The starting design was a nanobody set against a RelE/ParE family toxin from a type II toxin-antitoxin system of Spirochaetales.

Target sequence: MKILWSKDASDDLIEIISFIAERSGKKMARGIYFRIKEKVESVREFPATGRVVPELTSIGITEIHELIEPPWRIFYRIYQNEVRILAVIDGRRNIEEILYRKVIDGKLT

Starting nanobody: QVQLVESGGGLVQAGGSLRLSCAASGFTFDLNIMAWYRQAPGKEREWVAAIITDTGSTKYADSVKGRFTISRDNAKNTVYLQMNSLKPEDTAVYYCYVFSPNDYWGQGTQVTVSA

Backbone model:
Amino acid sequence: MKILWSKDASDDLIEIISFIAERSGKKMARGIYFRIKEKVESVREFPATGRVVPELTSIGITEIHELIEPPWRIFYRIYQNEVRILAVIDGRRNIEEILYRKVIDGKLT
Amino acid sequence: QVQLVESGGGLVQAGGSLRLSCAASGFTFDLNIMAWYRQAPGKEREWVAAIITDTGSTKYADSVKGRFTISRDNAKNTVYLQMNSLKPEDTAVYYCYVFSPNDYWGQGTQVTVSA
Repeated sequence: MKILWSKDASDDLIEIISFIAERSGKKMARGIYFRIKEKVESVREFPATGRVVPELTSIGITEIHELIEPPWRIFYRIYQNEVRILAVIDGRRNIEEILYRKVIDGKLT
Repeated sequence: QVQLVESGGGLVQAGGSLRLSCAASGFTFDLNIMAWYRQAPGKEREWVAAIITDTGSTKYADSVKGRFTISRDNAKNTVYLQMNSLKPEDTAVYYCYVFSPNDYWGQGTQVTVSA
């Protein structure tokens, strides 16, 4: 399985890591970067391991899966030959509102 | 061994431009973050800009937003910092850095902006 990062997910990641590097130092930021990278790699062999996103199933969307690397939730979609990382969002935020906005904007593909 | 070699520094008048290069060798990463830091005399090293080399996503410190642009050429394993509208407060040694399990820094390149 090929793992591809969407532009939006990559933007999310650099925002997270830059924020942490500035407030908590580059050693902390580096550790978190590799934790997220390793979590994403863990689905390469068995992509359906991540649960379907509960906030989205309530509106009939069942194609989006998630992984959790606390406090972040990592959202992805499974295609025939690839896993596409769609977003990385702080799970303490209003996830439902953020995800519904992304659905409206066509960004969960 | 990972090596980072910065170049392109020099003396320039305020309002001018410089382009820094960071040539990287000794590694291949799928998703890497590379960054520029700078250190002015008597100050601590500070972050300037970062890029995810695979996707091109970038982030800038507020002090350089709109004036500096970080970019990369993956075929050459090189990251660039285009610095426009330079100010005397941009005077510093500029360092390239890669986010890896080990600390890898270049030797730095001096940028001096005269009034």

Residues are numbered sequentially along each chain, not by an antibody scheme. All structures and outcomes here were computed, not measured.

The nanobody lay across a largely helical surface. Its CDR2 and framework Trp47 covered the target helix running from Ser10 to Glu22, while CDR3 met target Lys26, Arg30 and Phe34. CDR1 reached target Trp5, Ile17 and Tyr33. Each design below was made by substitution in the running best nanobody and compared with it.

## Design 1: position 103

Asp103→Trp, in CDR3, greatly reduced predicted binding. The aspartate had formed salt bridges with target Lys26 and Arg30, and the variant could not be placed reliably. A bulky, neutral ring probably made a poor partner for this basic patch.

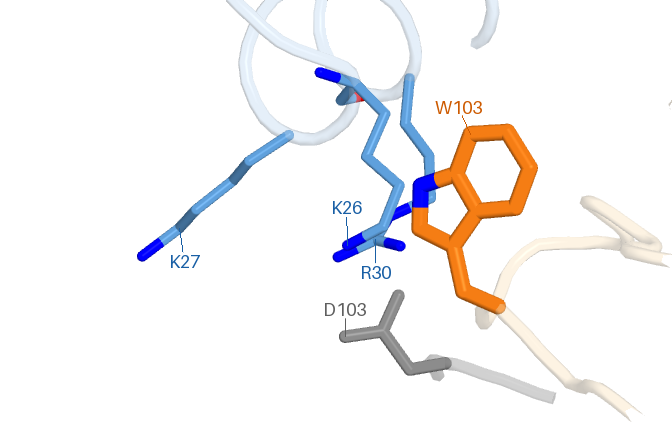
Asp103→Trp overlaid on the earlier pose near target Lys26 and Arg30, with the old side chain gray, the new one orange and target residues blue. Here and below, any dashes link polar atoms that lie close in one sampled model; the description keeps to bonds found in a majority of the models.

## Design 2: position 99

With Phe99→Leu in CDR3, predicted binding improved, and this design became the running best. Phenylalanine had rested against target Ile17, Ala29 and Arg30; leucine kept Arg30 and met Tyr33 and Phe34 instead. The smaller, branched side chain may have fitted better beside these rings, although binder Ser100 lost its backbone hydrogen bond to Arg30.

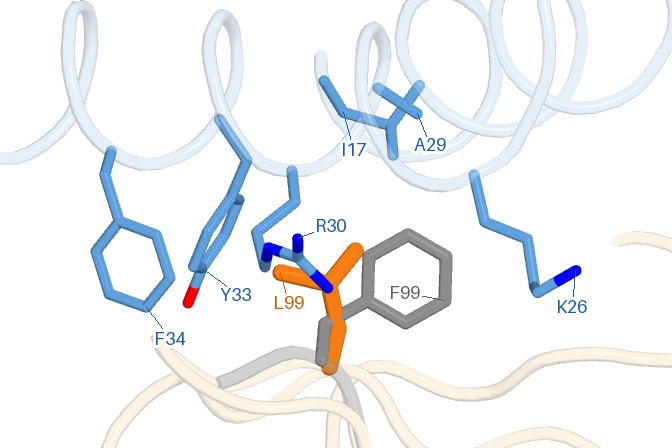
Phe99→Leu among target Ile17, Ala29, Arg30, Tyr33 and Phe34.

## Design 3: position 102

Asn102→Pro reduced predicted binding. This CDR3 asparagine had only grazed target Arg30, and proline made no lasting contact. Binder Leu99 lost its contact with target Phe34, so the effect may have been indirect, through the shape of the loop.

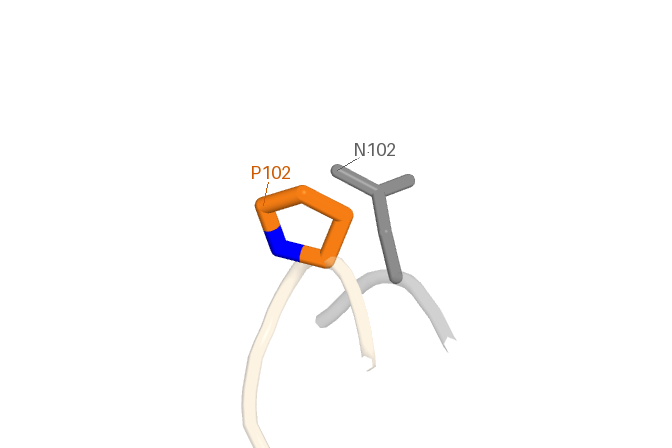
Asn102→Pro, with no target residue near enough to draw.

## Design 4: position 97

After Tyr97→Lys in CDR3, predicted binding was sharply reduced, and no dependable pose emerged. Tyrosine had lain against target Lys26. Losing its flat ring was a plausible cause, perhaps compounded by adding positive charge beside a lysine.

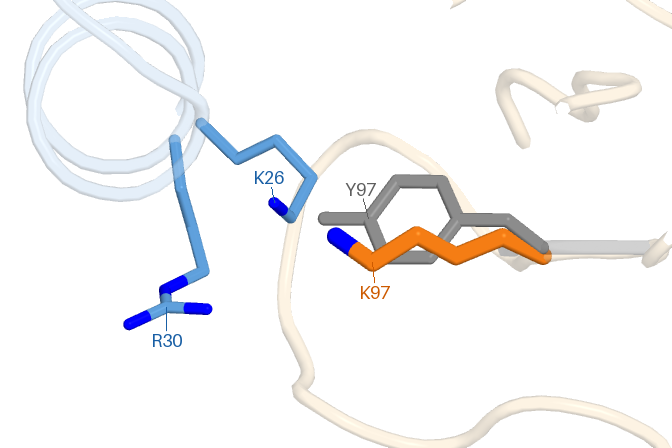
Tyr97→Lys overlaid on the earlier pose near target Lys26 and Arg30.

## Design 5: positions 30, 101 and 102

Together, Asp30→Ser, Pro101→Arg and Asn102→Pro improved predicted binding, and all were carried forward. Arg101 kept proline's contact with target Phe34 and added a salt bridge to Glu38. In CDR1, Ser30 gave up a backbone hydrogen bond to target Lys37, while Pro102 merely brushed Arg30. The new charge pair offered an explanation, but its contribution was not isolated.

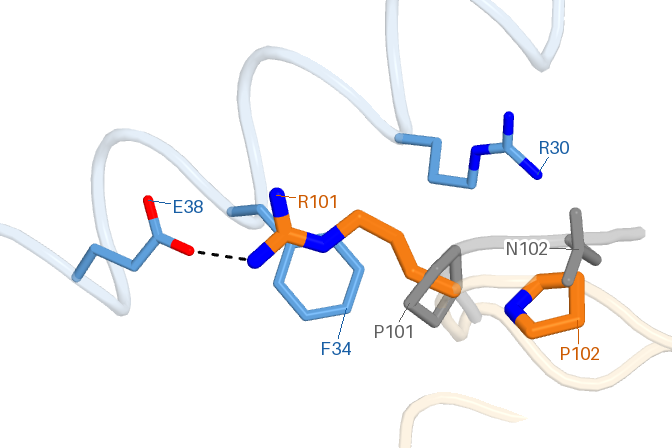
Pro101→Arg and Asn102→Pro beside target Arg30, Phe34 and Glu38.

## Design 6: position 57

Ser57→Trp, in CDR2, left predicted binding much reduced. Serine had nestled against target Ser10 and Asp11, hydrogen-bonding to both, including the Asp11 backbone. The variant had no reliable placement, suggesting that this close polar site could not accommodate an indole.

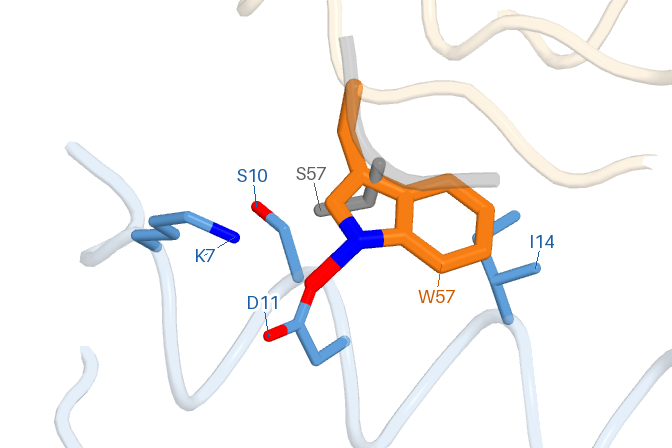
Ser57→Trp near target Lys7, Ser10, Asp11 and Ile14.

## Design 7: positions 52, 101 and 102

Ile52→Leu, combined with the reversions Arg101→Pro and Pro102→Asn, greatly reduced predicted binding. In CDR2, leucine retained isoleucine's contacts with target Ser10 and Leu13 but missed Ile14. Binder Ser57 also lost its hydrogen bond to Ser10, and the salt bridge to target Glu38 disappeared with Arg101. Changes in either loop could have been responsible.

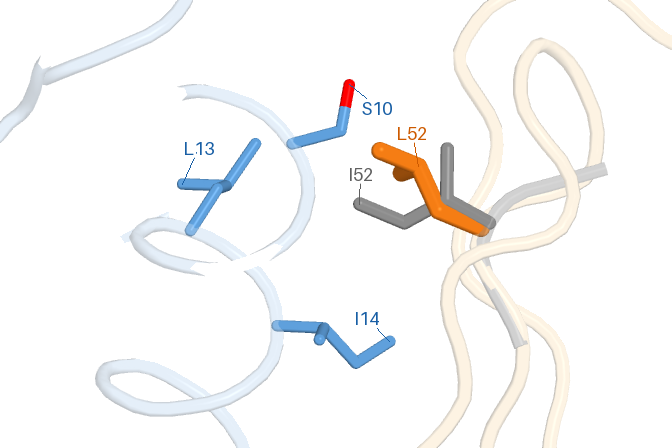
Ile52→Leu beside target Ser10, Leu13 and Ile14.

## Design 8: position 58

Thr58→Ser left predicted binding essentially unchanged and was not retained. Both residues made only glancing contact with target Ile14, so the methyl group at this CDR2 position apparently mattered little.

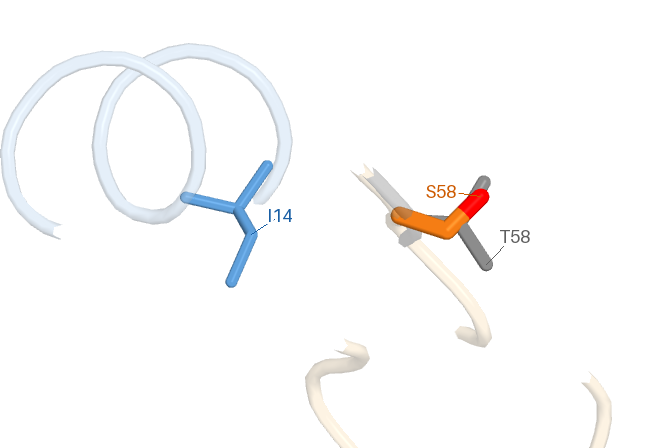
Thr58→Ser beside target Ile14.

## Design 9: positions 55 and 57

For Thr55→Ser with Ser57→Val, predicted binding was markedly reduced. Ser55 preserved the hydrogen bond to target Ser10 but not threonine's packing. Val57 touched target Lys7, Ser10 and Asp11 yet lacked a hydroxyl to bond with them. CDR2 thus appeared to have exchanged specific polar interactions for mere proximity.

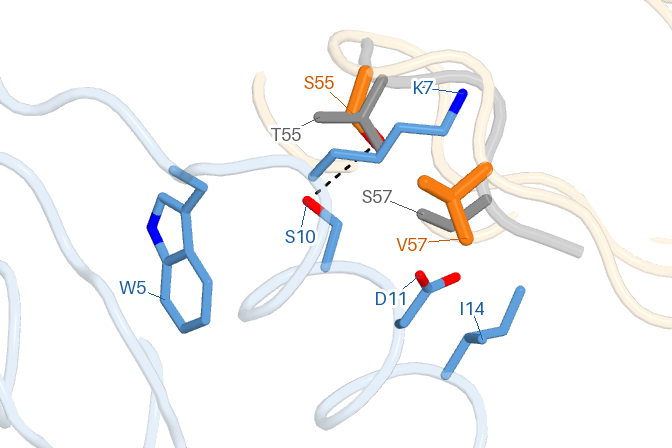
Thr55→Ser and Ser57→Val near target Lys7, Ser10 and Asp11.

## Design 10: positions 57, 97 and 101

Ser57→Gln, Tyr97→Thr and Arg101→Ser together greatly reduced predicted binding. The nanobody shifted on the target. Gln57 made none of serine's hydrogen bonds, and Ser101 no longer reached target Phe34 or Glu38. New polar contacts, including a hydrogen bond from Thr97 to target Lys26, evidently did not compensate.

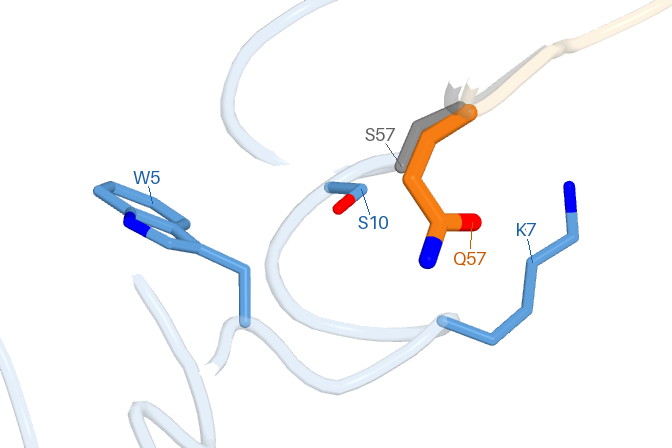
Ser57→Gln near target Trp5, Lys7 and Ser10, with the old binder overlaid on the new pose.

## Design 11: positions 57 and 102

When Ser57→Thr accompanied Pro102→Gln, predicted binding was severely reduced, and the pose was uncertain. Threonine kept a hydroxyl, but its extra methyl may have crowded target Ser10 and Asp11. Pro102 had made little contact, though an effect of its replacement on CDR3 could not be excluded.

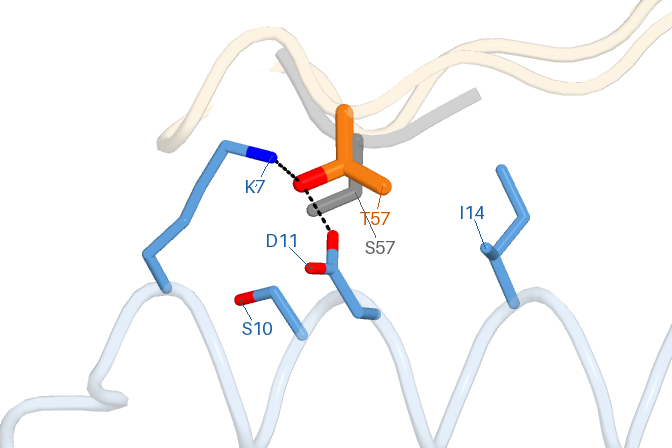
Ser57→Thr near target Lys7, Ser10, Asp11 and Ile14.

## Design 12: positions 31 and 57

Leu31→Gln and Ser57→Pro gave a large reduction in predicted binding. In CDR1, glutamine replaced leucine's faint contacts with hydrogen bonds to target Trp5, Lys37 and Tyr33. Proline stayed against target Ser10 and Asp11 but lost serine's hydrogen bonds, which may have outweighed those gains.

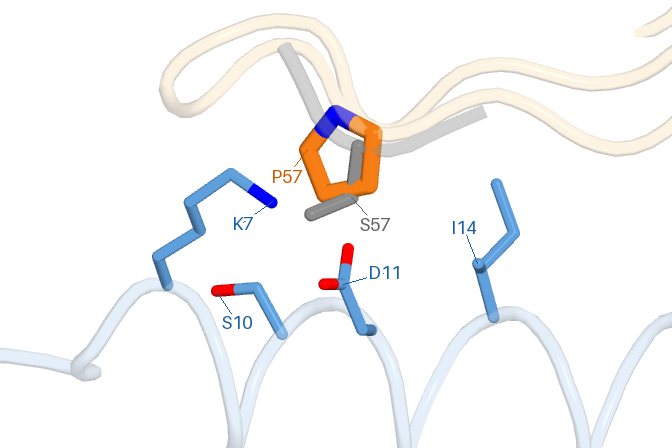
Ser57→Pro near target Lys7, Ser10, Asp11 and Ile14.

## Design 13: positions 52 and 97

With Ile52→His and Tyr97→Asp, predicted binding was strongly reduced. The more polar histidine lost target Leu13 and Ile14, keeping only Ser10. Asp97 formed a salt bridge with target Lys26, but binder Arg101 left Phe34 and Glu38 and lay near that same lysine. The added charge pair seemingly could not offset lost packing and this repulsion.

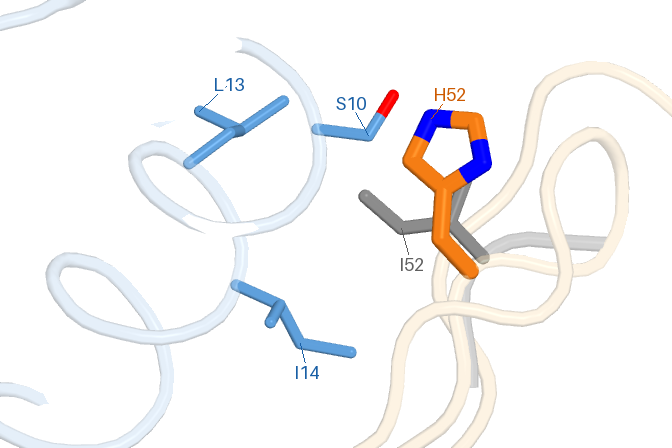
Ile52→His beside target Ser10, Leu13 and Ile14.

## Design 14: positions 57 and 101

Ser57→Lys with Arg101→Pro reduced predicted binding steeply, leaving no trustworthy pose. Although target Asp11 offered an opposite charge, lysine was probably too long for serine's niche. The arginine that had paired with target Glu38 was removed too, so the effects could not be separated.

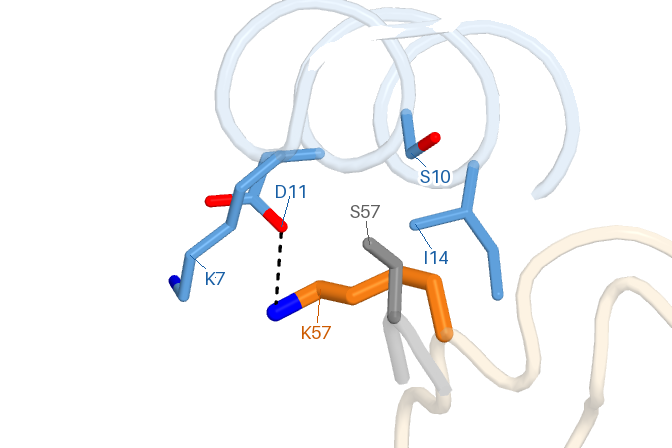
Ser57→Lys near target Lys7, Ser10, Asp11 and Ile14.

## Design 15: positions 31 and 54

Leu31→Phe and Asp54→Ser improved predicted binding, giving a new running best. Where leucine had only skimmed target Tyr33 and Lys37, phenylalanine settled against Trp5 and Leu13. Position 54, in CDR2, had no persistent contact before or after. Better hydrophobic coverage was a likely explanation, though neither substitution was tried alone.

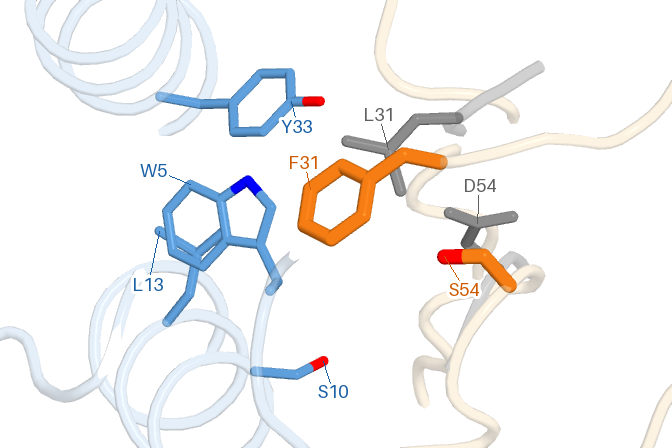
Leu31→Phe and Asp54→Ser near target Trp5, Ser10, Leu13 and Tyr33.

## Design 16: position 52

Ile52→Pro greatly reduced predicted binding. Proline kept target Ile14 but lost Ser10 and Leu13, and neighbouring binder Thr55 lost its hold on Ser10. Isoleucine's shape appeared both to fill this patch and to help position CDR2.

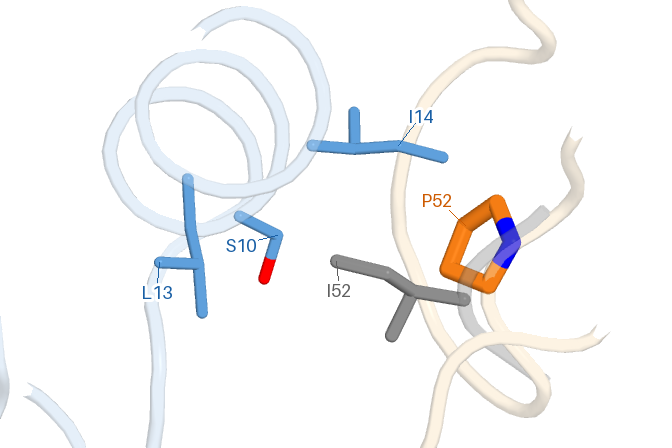
Ile52→Pro beside target Ser10, Leu13 and Ile14.

## What the predictions favored

Design 15 was the best overall, with a confidently modelled interface and predicted binding greatly improved over the start. It carried Asp30→Ser, Leu31→Phe, Asp54→Ser, Phe99→Leu, Pro101→Arg and Asn102→Pro.

Final nanobody: QVQLVESGGGLVQAGGSLRLSCAASGFTFSFNIMAWYRQAPGKEREWVAAIITSTGSTKYADSVKGRFTISRDNAKNTVYLQMNSLKPEDTAVYYCYVLSRPDYWGQGTQVTVSA

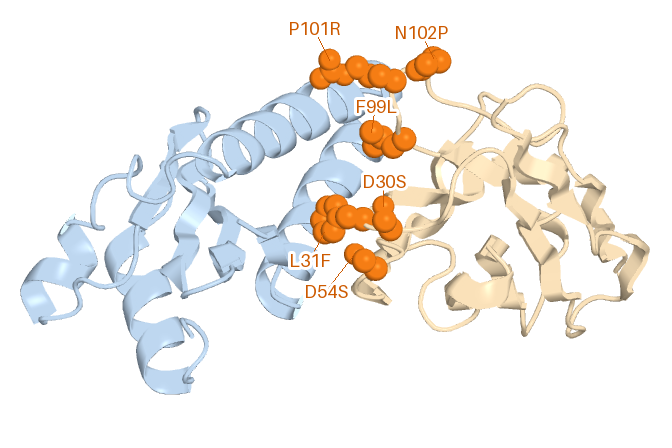
The final complex, with the target pale blue, the binder pale orange and side chains differing from the start as orange spheres.

The predictions favored well-fitted hydrophobic side chains: binder Phe31 against target Trp5 and Leu13, Ile52 against Leu13 and Ile14, and Leu99 against Tyr33 and Phe34. Binder Ile33, Trp47, Ala50, Lys59 and Trp105 also contributed contacts but were never varied.

Polar sites called for closely matched partners. Small hydroxyl-bearing residues, binder Thr55 and especially Ser57, suited target Ser10 and Asp11. Target Lys26 was met by the ring of binder Tyr97 and by acidic Asp103, which also paired with Arg30, while basic Arg101 complemented target Glu38.

The changes to avoid were enlarging Ser57, reshaping Ile52, removing the ring of Tyr97 and replacing the charge of Asp103 with bulk. Every design that did one of these had greatly reduced predicted binding, although many carried other substitutions as well.